Recognition of a pyridoxamine 5'-phosphate oxidase N-terminal domain-containing protein by a nanobody

A surface that mixes charged and nonpolar groups sets a binder two chemical problems at once. Charged groups give up their water at a cost that new partners must repay, while nonpolar groups need a complementary shape to cover them. The target here, a pyridoxamine 5'-phosphate oxidase N-terminal domain-containing protein, presented such a site, with arginine, lysine and glutamate lying near proline and aromatic rings.

The target sequence was: MASIPTEFQDLFEKQTFAHVATLLPNGAPHVTPVWIDYDADAERLLVNTERDRRKEKNVRNDPRVAVSMTDPDNPYRMLSVTGEVDDLTTDGAREHIDDLAHRYMGEDEYPNPIETERVIISISPERVSHFEA

The starting nanobody was: DVQLVESGGGLVQPGGSLRLSCAASGFTSSIDAMGWFRQAPGKEREFIGAIMNEYGYTWYAYSEKGRFTISRDNSKNTLYLQMNSLRPEDTAVYYCAAKNDEAIYSYEYDYWGQGTLVTVSS

Predicted starting complex, target first:
């Protein structure tokens, strides 16, 4: 298990879009932009999504993931993580997406319809790479 | 069932502005993105831009050069296209479209509105 360097943890305090790669049932890659979070105490990347979205189904089938992000203030500053999903929970997921909506949109609550339920995908880092030009 | 209804088209003078709306109904969390396309007479349909539903990320066709802005009313599932500095070349039928995240082997949008006509003329 690897840690996110302290000097790159600021990426999780601002409006950084990450791209999460997951594996389709046939093994092909699936990549989408996401809001990203980091639990520094648990040393886990967090992605909040809705149950039965493609990324959520993909990680239930195969937990291997990769995440890439660039600093919204410096596109040549970047962080990449390869790891595995080790937890999927609905516990606290509504509050978590509301907190993210505040960070990314300035809204008190996540404003979009939720048909099923929110899920927190917890990602354990195995490799961390970073670059700053 | 998913339905998309465009509105706001009409006649506008060159240099003018217009805002199109797309009302979506029957949508669930399975819809990954919504976008705008247009088709001028005798031409192929072209992509304008899209917004990702879950996180609000937007992207645009390179050719639009910043004249068009996509936004969404978060509580009403309505997509907007703000068009500024309109030119006669922007005359087309404008379509709203939506992409299902279950279309894992397709690059195309799954649901389409009937379109709204925009005419840019003196």
């Amino acid at each position: 298990m690897a840690s996110i360097p302290t000097e790159f943890q600021d990426l999780f305090e601002k409006q950084t879009f990450a791209h999460v790669a997951t594996l389709l049932p046939n093994g092909a890659p699936h990549v989408t932009p996401v809001w990203i979070d980091y639990d520094a105490d648990a040393e886990r990347l967090l992605v909040n999504t809705e149950r039965d979205r493609r990324k959520e189904k993909n990680v239930r089938n195969d937990p291997r993931v990769a995440v890439s992000m660039t600093d919204p203030d410096n596109p040549y500053r970047m962080l990449s993580v390869t790891g595995e999903v080790d937890d999927l929970t609905t516990d606290g997921a509504r509050e978590h997406i509301d907190d993210l909506a505040h960070r990314y949109m300035g809204e008190d609550e996540y404003p979009n319809p939720i048909e099923t339920e929110r899920v927190i995908i917890s990602i354990s880092p195995e490799r961390v790479s970073h670059f700053e030009a | 069932d998913v339905q998309l209804v465009e509105s706001g088209g009409g006649l506008v003078q060159p240099g003018g502005s217009l805002r199109l709306s797309c009302a979506a109904s029957g949508f669930t969390s399975s819809i990954d993105a919504m976008g705008w396309f247009r088709q001028a007479p005798g031409k192929e349909r072209e992509f304008i831009g899209a917004i990702m539903n879950e996180y609000g990320y937007t992207w645009y066709a390179y050719s639009e050069k910043g004249r068009f802005t996509i936004s969404r009313d978060n509580s009403k599932n309505t997509l907007y296209l703000q068009m500024n500095s309109l030119r006669p070349e922007d005359t087309a039928v404008y379509y709203c479209a939506a992409k299902n995240d279950e279309a894992i082997y397709s690059y195309e949008y799954d649901y389409w509105g009937q379109g709204t006509l925009v005419t840019v003329s003196s």

Residues are numbered sequentially along each chain, without an antibody numbering scheme. All structures and changes in binding came from computed assessments of predicted interfaces, and none was measured. Each trial made one mutation in the working design, meaning the best variant up to that point.

In the starting model, the binder's CDR1 loop touched target Glu50 and Arg53. CDR2 lay against the target strands bearing Pro33 and Thr49 and the loops nearby, while CDR3 reached target Leu24, Asn26, Arg54 and Lys57.

The first variant, with histidine in place of the binder's Glu54, was predicted to associate with the target far less readily than the starting design. This CDR2 glutamate had formed salt bridges with target Arg53, Lys55 and Arg118, and hydrogen bonds with Thr49 and the backbone of Glu50. Its own backbone bonded to target Tyr110. The variant could not be placed reliably, but a mostly neutral imidazole would probably be a poor substitute for a carboxylate among these positive charges.

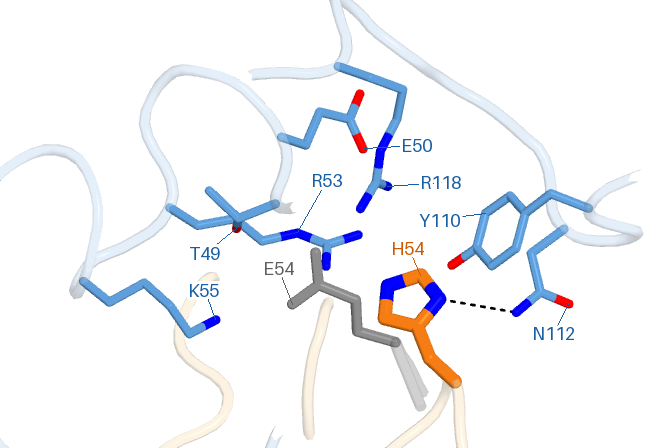
Histidine in place of binder Glu54 near target Arg53, Lys55 and Arg118, with the old side chain gray, the new one orange and target residues blue. The close-ups each come from a single predicted structure, whose polar contacts are dashed; the text counts only contacts that most of the models share.

Histidine in place of Tyr55, the next CDR2 residue, made the binder far inferior to the working design in predicted binding. The tyrosine had rested against target Pro33, Val34 and Trp35 while hydrogen bonding to the backbone of Asn48. No dependable model of the new complex emerged. Histidine is aromatic, but its smaller, more polar ring presumably could not both cover that surface and reach the backbone.

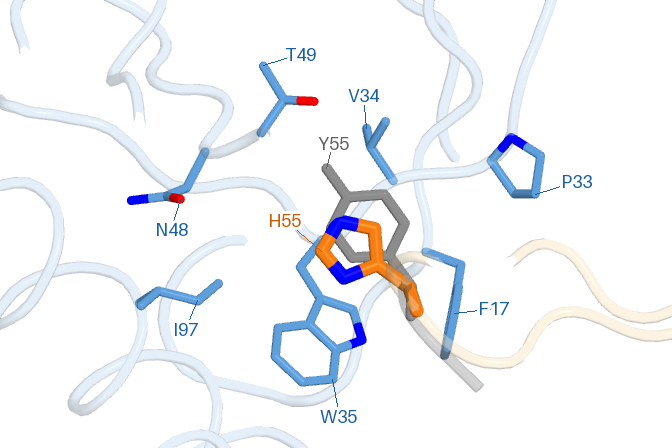
Histidine in place of binder Tyr55, with target Pro33, Val34, Trp35 and Asn48.

Carrying glutamate in place of Tyr55, the binder was severely impaired in modelled binding relative to the working design. Its position on the target was again uncertain. The mutation probably exchanged a broad packing face for a charge that is costly to strip of water beside target Pro33 and Trp35.

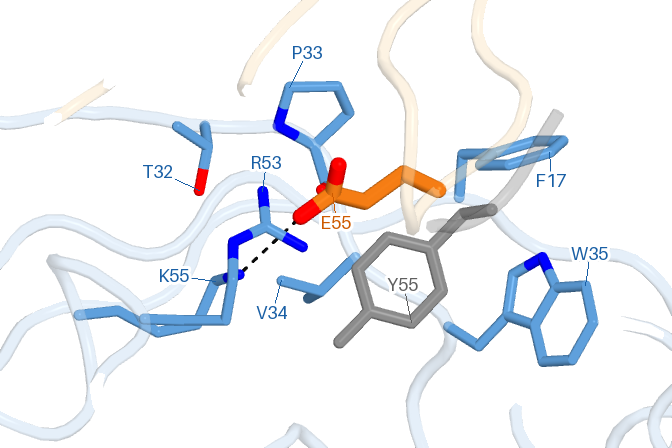
Glutamate in place of binder Tyr55, with target Pro33, Trp35, Arg53 and Lys55.

With isoleucine in place of Asn53 in CDR2, predicted binding got better, and this variant became the working design. Both residues made the same hydrogen bond to target Asn112 through their backbone, which left the side chain free to vary. Nearby, binder Tyr55 gained packing against target Lys55. The branched isoleucine may have adjusted the shape of the loop, since its own contacts did not explain the gain.

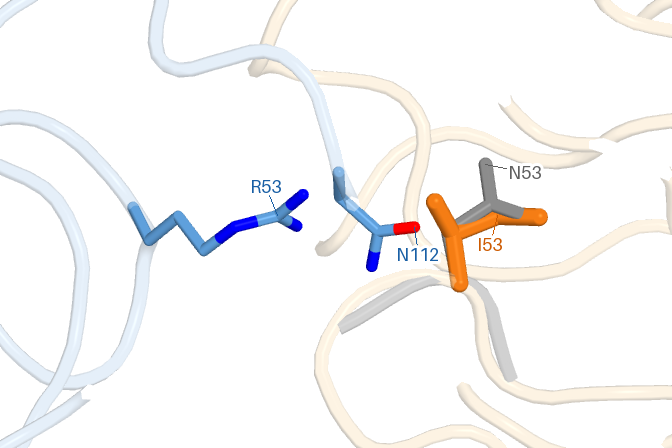
Isoleucine in place of binder Asn53, with target Arg53 and Asn112.

A binder with aspartate in place of Glu54 was expected to associate far less readily than the working design. Aspartate kept the negative charge but was shorter by one methylene group, and it yielded no trustworthy binding geometry. Charge alone thus appeared insufficient. The carboxylate probably needed the full reach of glutamate to meet target Thr49, Arg53, Lys55 and Arg118 together.

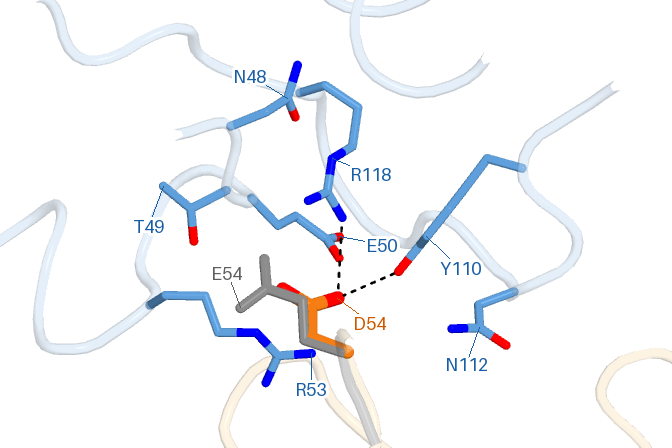
Aspartate in place of binder Glu54, with target Thr49, Arg53 and Arg118.

In computed binding, valine in place of Tyr55 left the binder far inferior to the working design. The tyrosine had by now spanned target Pro33, Val34, Trp35 and Lys55, with hydrogen bonds to Trp35 and Asn48. The valine complex was too uncertain to interpret, though a short nonpolar side chain would be unlikely to fill the same space.

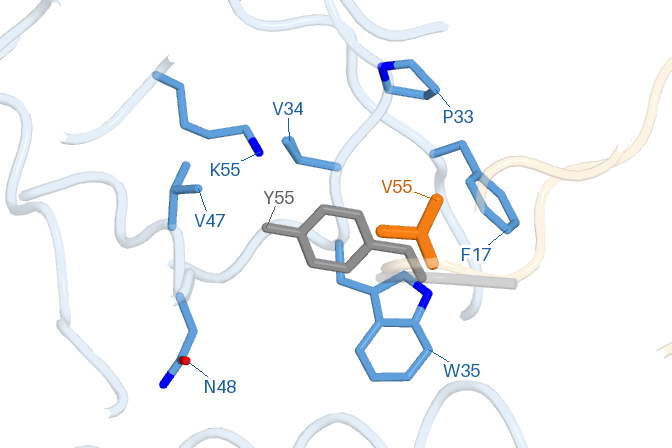
Valine in place of binder Tyr55, with target Pro33, Val34, Trp35 and Lys55.

Bearing glutamate in place of Ala103 in CDR3, the binder was essentially unchanged in predicted binding. Neither residue held a steady contact with the target, which suggested that the added charge stayed in water. The neighboring binder Glu102 lost its salt bridge to target Arg54 without evident net cost. The working design kept its alanine.

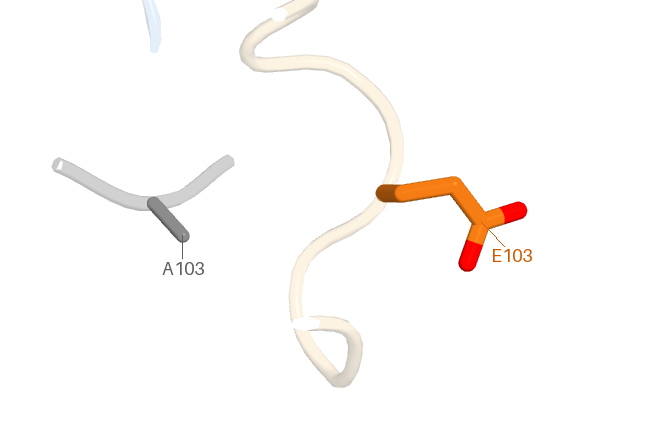
Glutamate in place of binder Ala103, with the old binder laid onto the new pose and no target residue close enough to draw.

When valine stood in place of Met52 in CDR2, modelled binding improved, and the mutation was carried forward. Valine lay against target Pro33 as methionine had, but the binder shifted on the site. Binder Asp101 gained a hydrogen bond to target His30, and binder Glu102 settled against target Thr32 and exchanged its salt bridge to Arg54 for one to Lys55. Binder Ser29 and Ile31 gave up their backbone hydrogen bonds to target Arg53. The more compact side chain plausibly allowed a seating that suited CDR3 better.

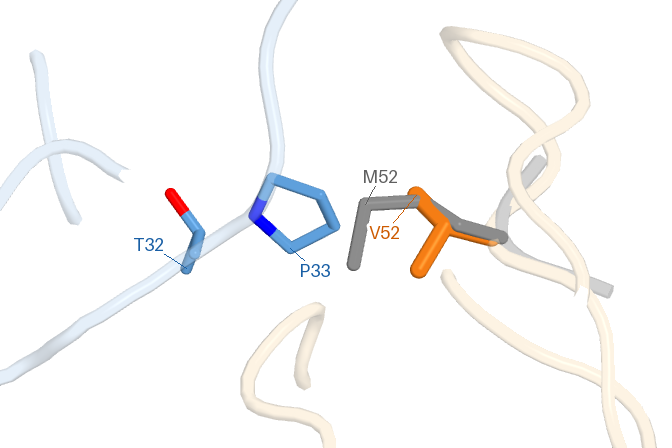
Valine in place of binder Met52, with target Thr32 and Pro33.

The variant with lysine in place of binder Ala103 was computed to associate less readily than the working design. After the preceding shift, alanine had rested on target His30, whereas lysine found no lasting partner. The binder moved again, losing the contacts of its Asp101 and Glu102 with target His30, Thr32 and Lys55 and recovering earlier ones with Leu24, Arg53 and Arg54. A long, positive side chain may have been hard to accommodate near this basic surface.

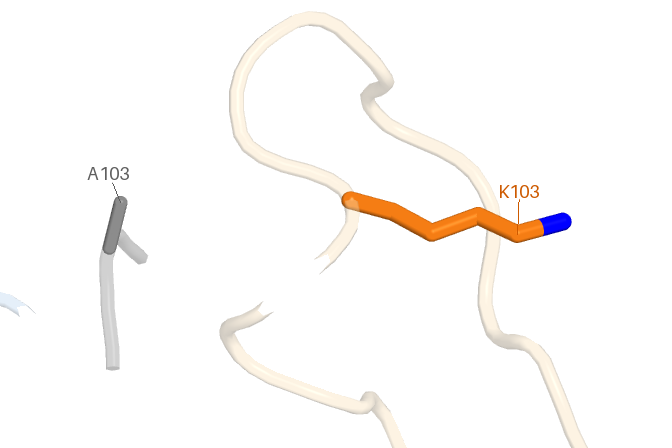
Lysine in place of binder Ala103, with the old binder laid onto the new pose and no target residue near enough to show.

Glutamate in place of Ala103, now tried alongside Val52, made the binder superior in predicted binding and entered the working design. Where alanine had packed against target His30, glutamate only grazed His30, Val31 and Thr32. In the binder framework, Asn74 traded packing on target Pro111 for a hydrogen bond to target Asn112, a partner that binder Arg72 lost. These contacts did not clearly explain the gain. Longer-range attraction to the basic site, effective only in the shifted pose, would fit the earlier neutral result and the penalty for lysine.

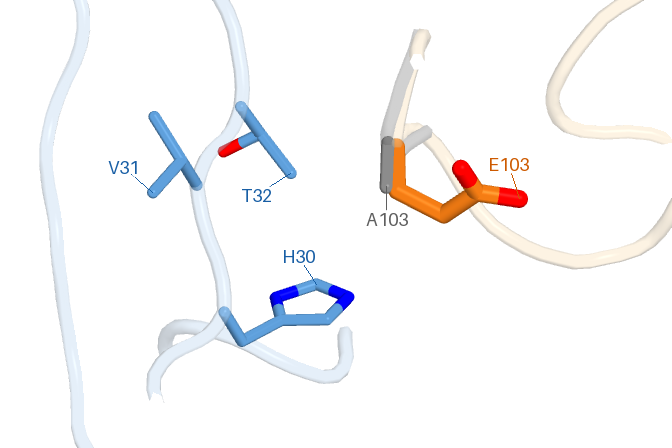
Glutamate in place of binder Ala103, with target His30, Val31 and Thr32.

Carrying threonine in place of Tyr55, the binder was impaired in expected binding relative to the working design. Of the tyrosine's contacts, threonine kept only the packing on target Trp35. Binder Glu54 also lost its hydrogen bonds to target Thr49 and Glu50, so the large ring may have helped to position its neighbor. New contacts, including a salt bridge from binder Glu102 to target Arg53, apparently did not compensate.

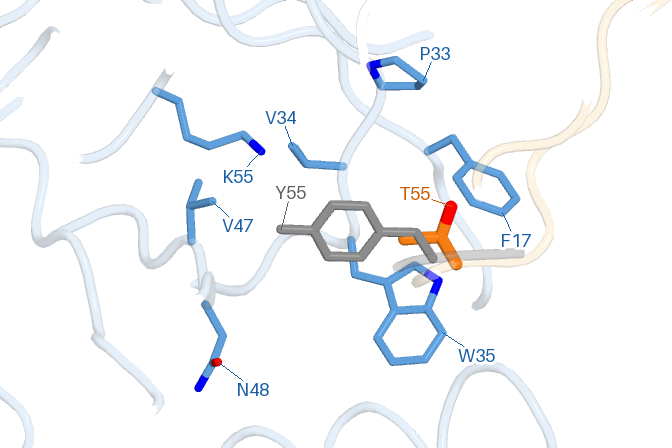
Threonine in place of binder Tyr55, with target Pro33, Val34, Trp35 and Asn48.

With tyrosine in place of binder Glu54, predicted binding got much worse. The ring lay against target Arg53 and Asn112, and the backbone hydrogen bond to Tyr110 survived, but the carboxylate's salt bridges and hydrogen bonds were gone. Binder Ile53 also lost its bond to target Asn112, and binder Tyr55 left target Pro33. A bulky neutral residue seemed both to leave the positive cluster unpaired and to disturb the loop.

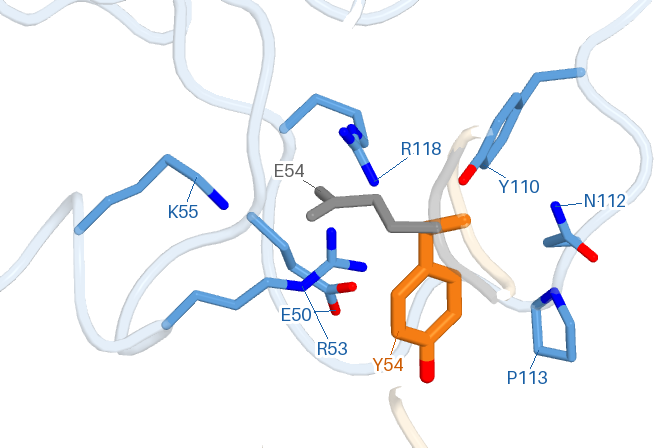
Tyrosine in place of binder Glu54, with target Arg53, Tyr110, Asn112 and Arg118.

A variant with phenylalanine in place of Tyr105 in CDR3 was predicted to associate less readily than the working design. The tyrosine had only brushed target Pro29 and His30, and phenylalanine made no persistent contact. Elsewhere, binder Tyr57 lost its packing on target His19, and binder Asn74 its hydrogen bond to target Asn112. The hydroxyl may have mattered indirectly, but the local contacts left the reason unclear.

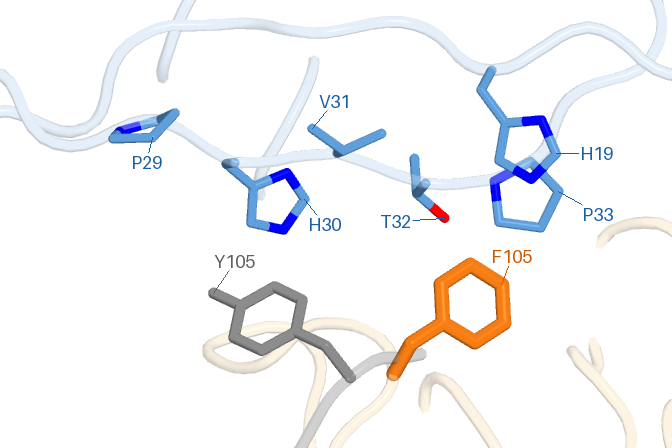
Phenylalanine in place of binder Tyr105, with target His19, Pro29 and His30.

In terms of modelled binding, leucine in place of Val52 made the binder inferior to the working design. Leucine still touched target Pro33, while the hydrogen bond to target Asn112 passed from binder Asn74 back to Arg72, and binder Glu102 gained contacts with target Thr32 and Arg53. Since methionine, leucine and valine all reached the proline, valine's advantage probably lay in its smaller size or its branching close to the backbone.

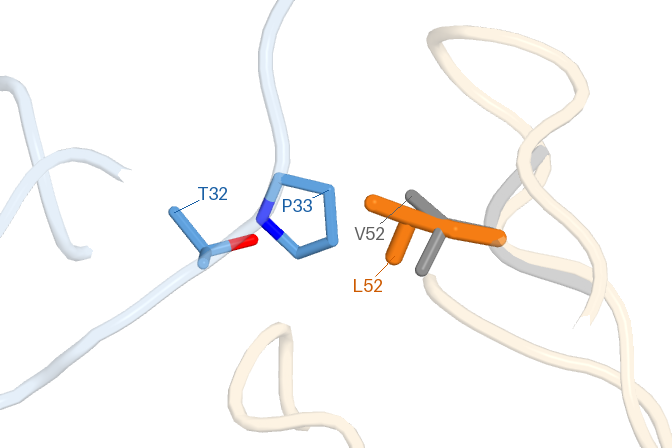
Leucine in place of binder Val52, with target Thr32 and Pro33.

Bearing isoleucine in place of Glu54, the binder was greatly impaired in computed binding. Packing against target Tyr110 replaced the glutamate's whole polar network. Binder Ile53 lost its bond to target Asn112, and binder Tyr55 lost its backbone bond to target Trp35 and its packing on Lys55. As with the other replacements here, the likely deficit was a carboxylate able to reach the basic cluster.

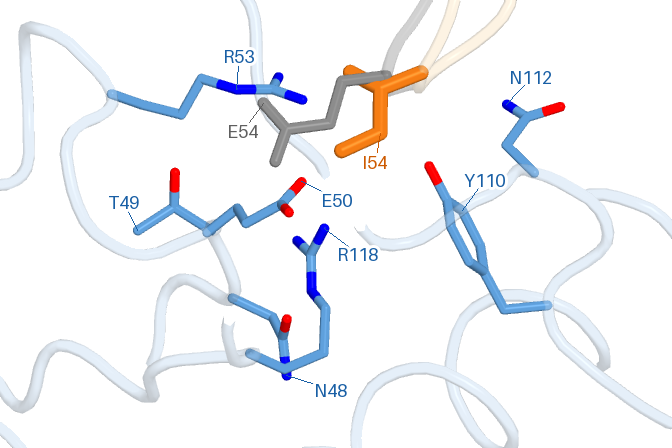
Isoleucine in place of binder Glu54, with target Thr49, Arg53, Tyr110 and Arg118.

When leucine stood in place of Tyr57 in CDR2, predicted binding got worse. Tyrosine had covered target Phe17, His19 and Pro33. Leucine kept Phe17 and Pro33 but missed His19, and binder Val52 lost its own contact with the proline. A broad, flat ring presumably matched this patch of target rings better than a branched aliphatic group did.

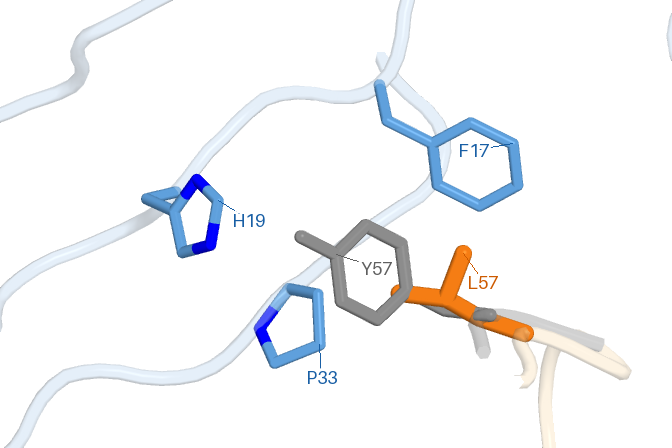
Leucine in place of binder Tyr57, with target Phe17, His19 and Pro33.

The variant with leucine in place of binder Tyr55 was expected to associate less readily than the working design. Leucine preserved the packing on target Pro33, Val34 and Trp35, but lost the contact with Lys55 and the hydrogen bonds to Trp35 and Asn48. Binder Glu54 gained contacts with target Tyr110 while losing Thr49, and binder Ile53 lost its bond to target Asn112. Nonpolar bulk therefore seemed to supply only part of what tyrosine offered.

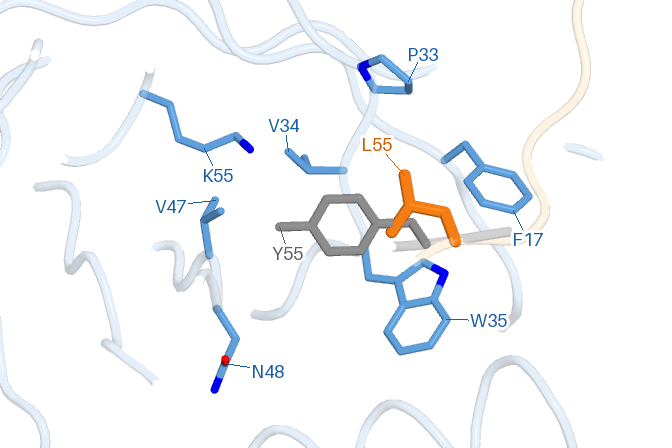
Leucine in place of binder Tyr55, with target Pro33, Val34, Trp35 and Asn48.

The best design of the series carried valine in place of Met52, isoleucine in place of Asn53 and glutamate in place of Ala103. It was predicted to bind far better than the starting nanobody, and its interface was modelled with confidence.

Its sequence was: DVQLVESGGGLVQPGGSLRLSCAASGFTSSIDAMGWFRQAPGKEREFIGAIVIEYGYTWYAYSEKGRFTISRDNSKNTLYLQMNSLRPEDTAVYYCAAKNDEEIYSYEYDYWGQGTLVTVSS

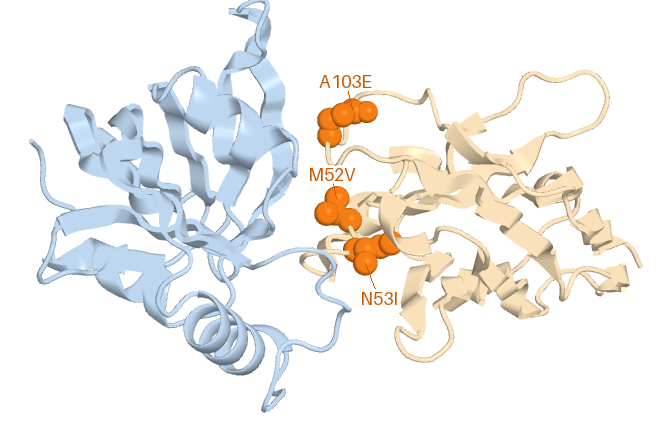
The whole final complex, with the target pale blue, the binder pale orange and the side chains that differ from the start as orange spheres.

The predictions favored an interface carried by CDR2, above all by binder positions 54 and 55. Position 54 called for glutamate, apparently for both its charge and its reach toward target Arg53, Lys55 and Arg118, and every shorter or neutral replacement tried there fared far worse. Position 55 called for tyrosine, which covered target Pro33, Val34 and Trp35 while bonding to the backbone of Asn48. Threonine and leucine cost less there than histidine, glutamate or valine, but they were tried in a later working design, so the difference may not belong to the side chains alone.

Around this core, the models preferred a compact valine at binder position 52, isoleucine over asparagine at 53, and an aromatic ring at 57 against target Phe17, His19 and Pro33. In CDR3 they favored tyrosine at 105 and, once Val52 was present, glutamate at 103, with binder Asp101 and Glu102 facing target His30 and Lys55. The changes to avoid, by these predictions, were displacing the carboxylate at 54, shrinking or removing the rings at 55 and 57, lengthening the side chain at 52, placing a positive charge at 103 and removing the hydroxyl at 105.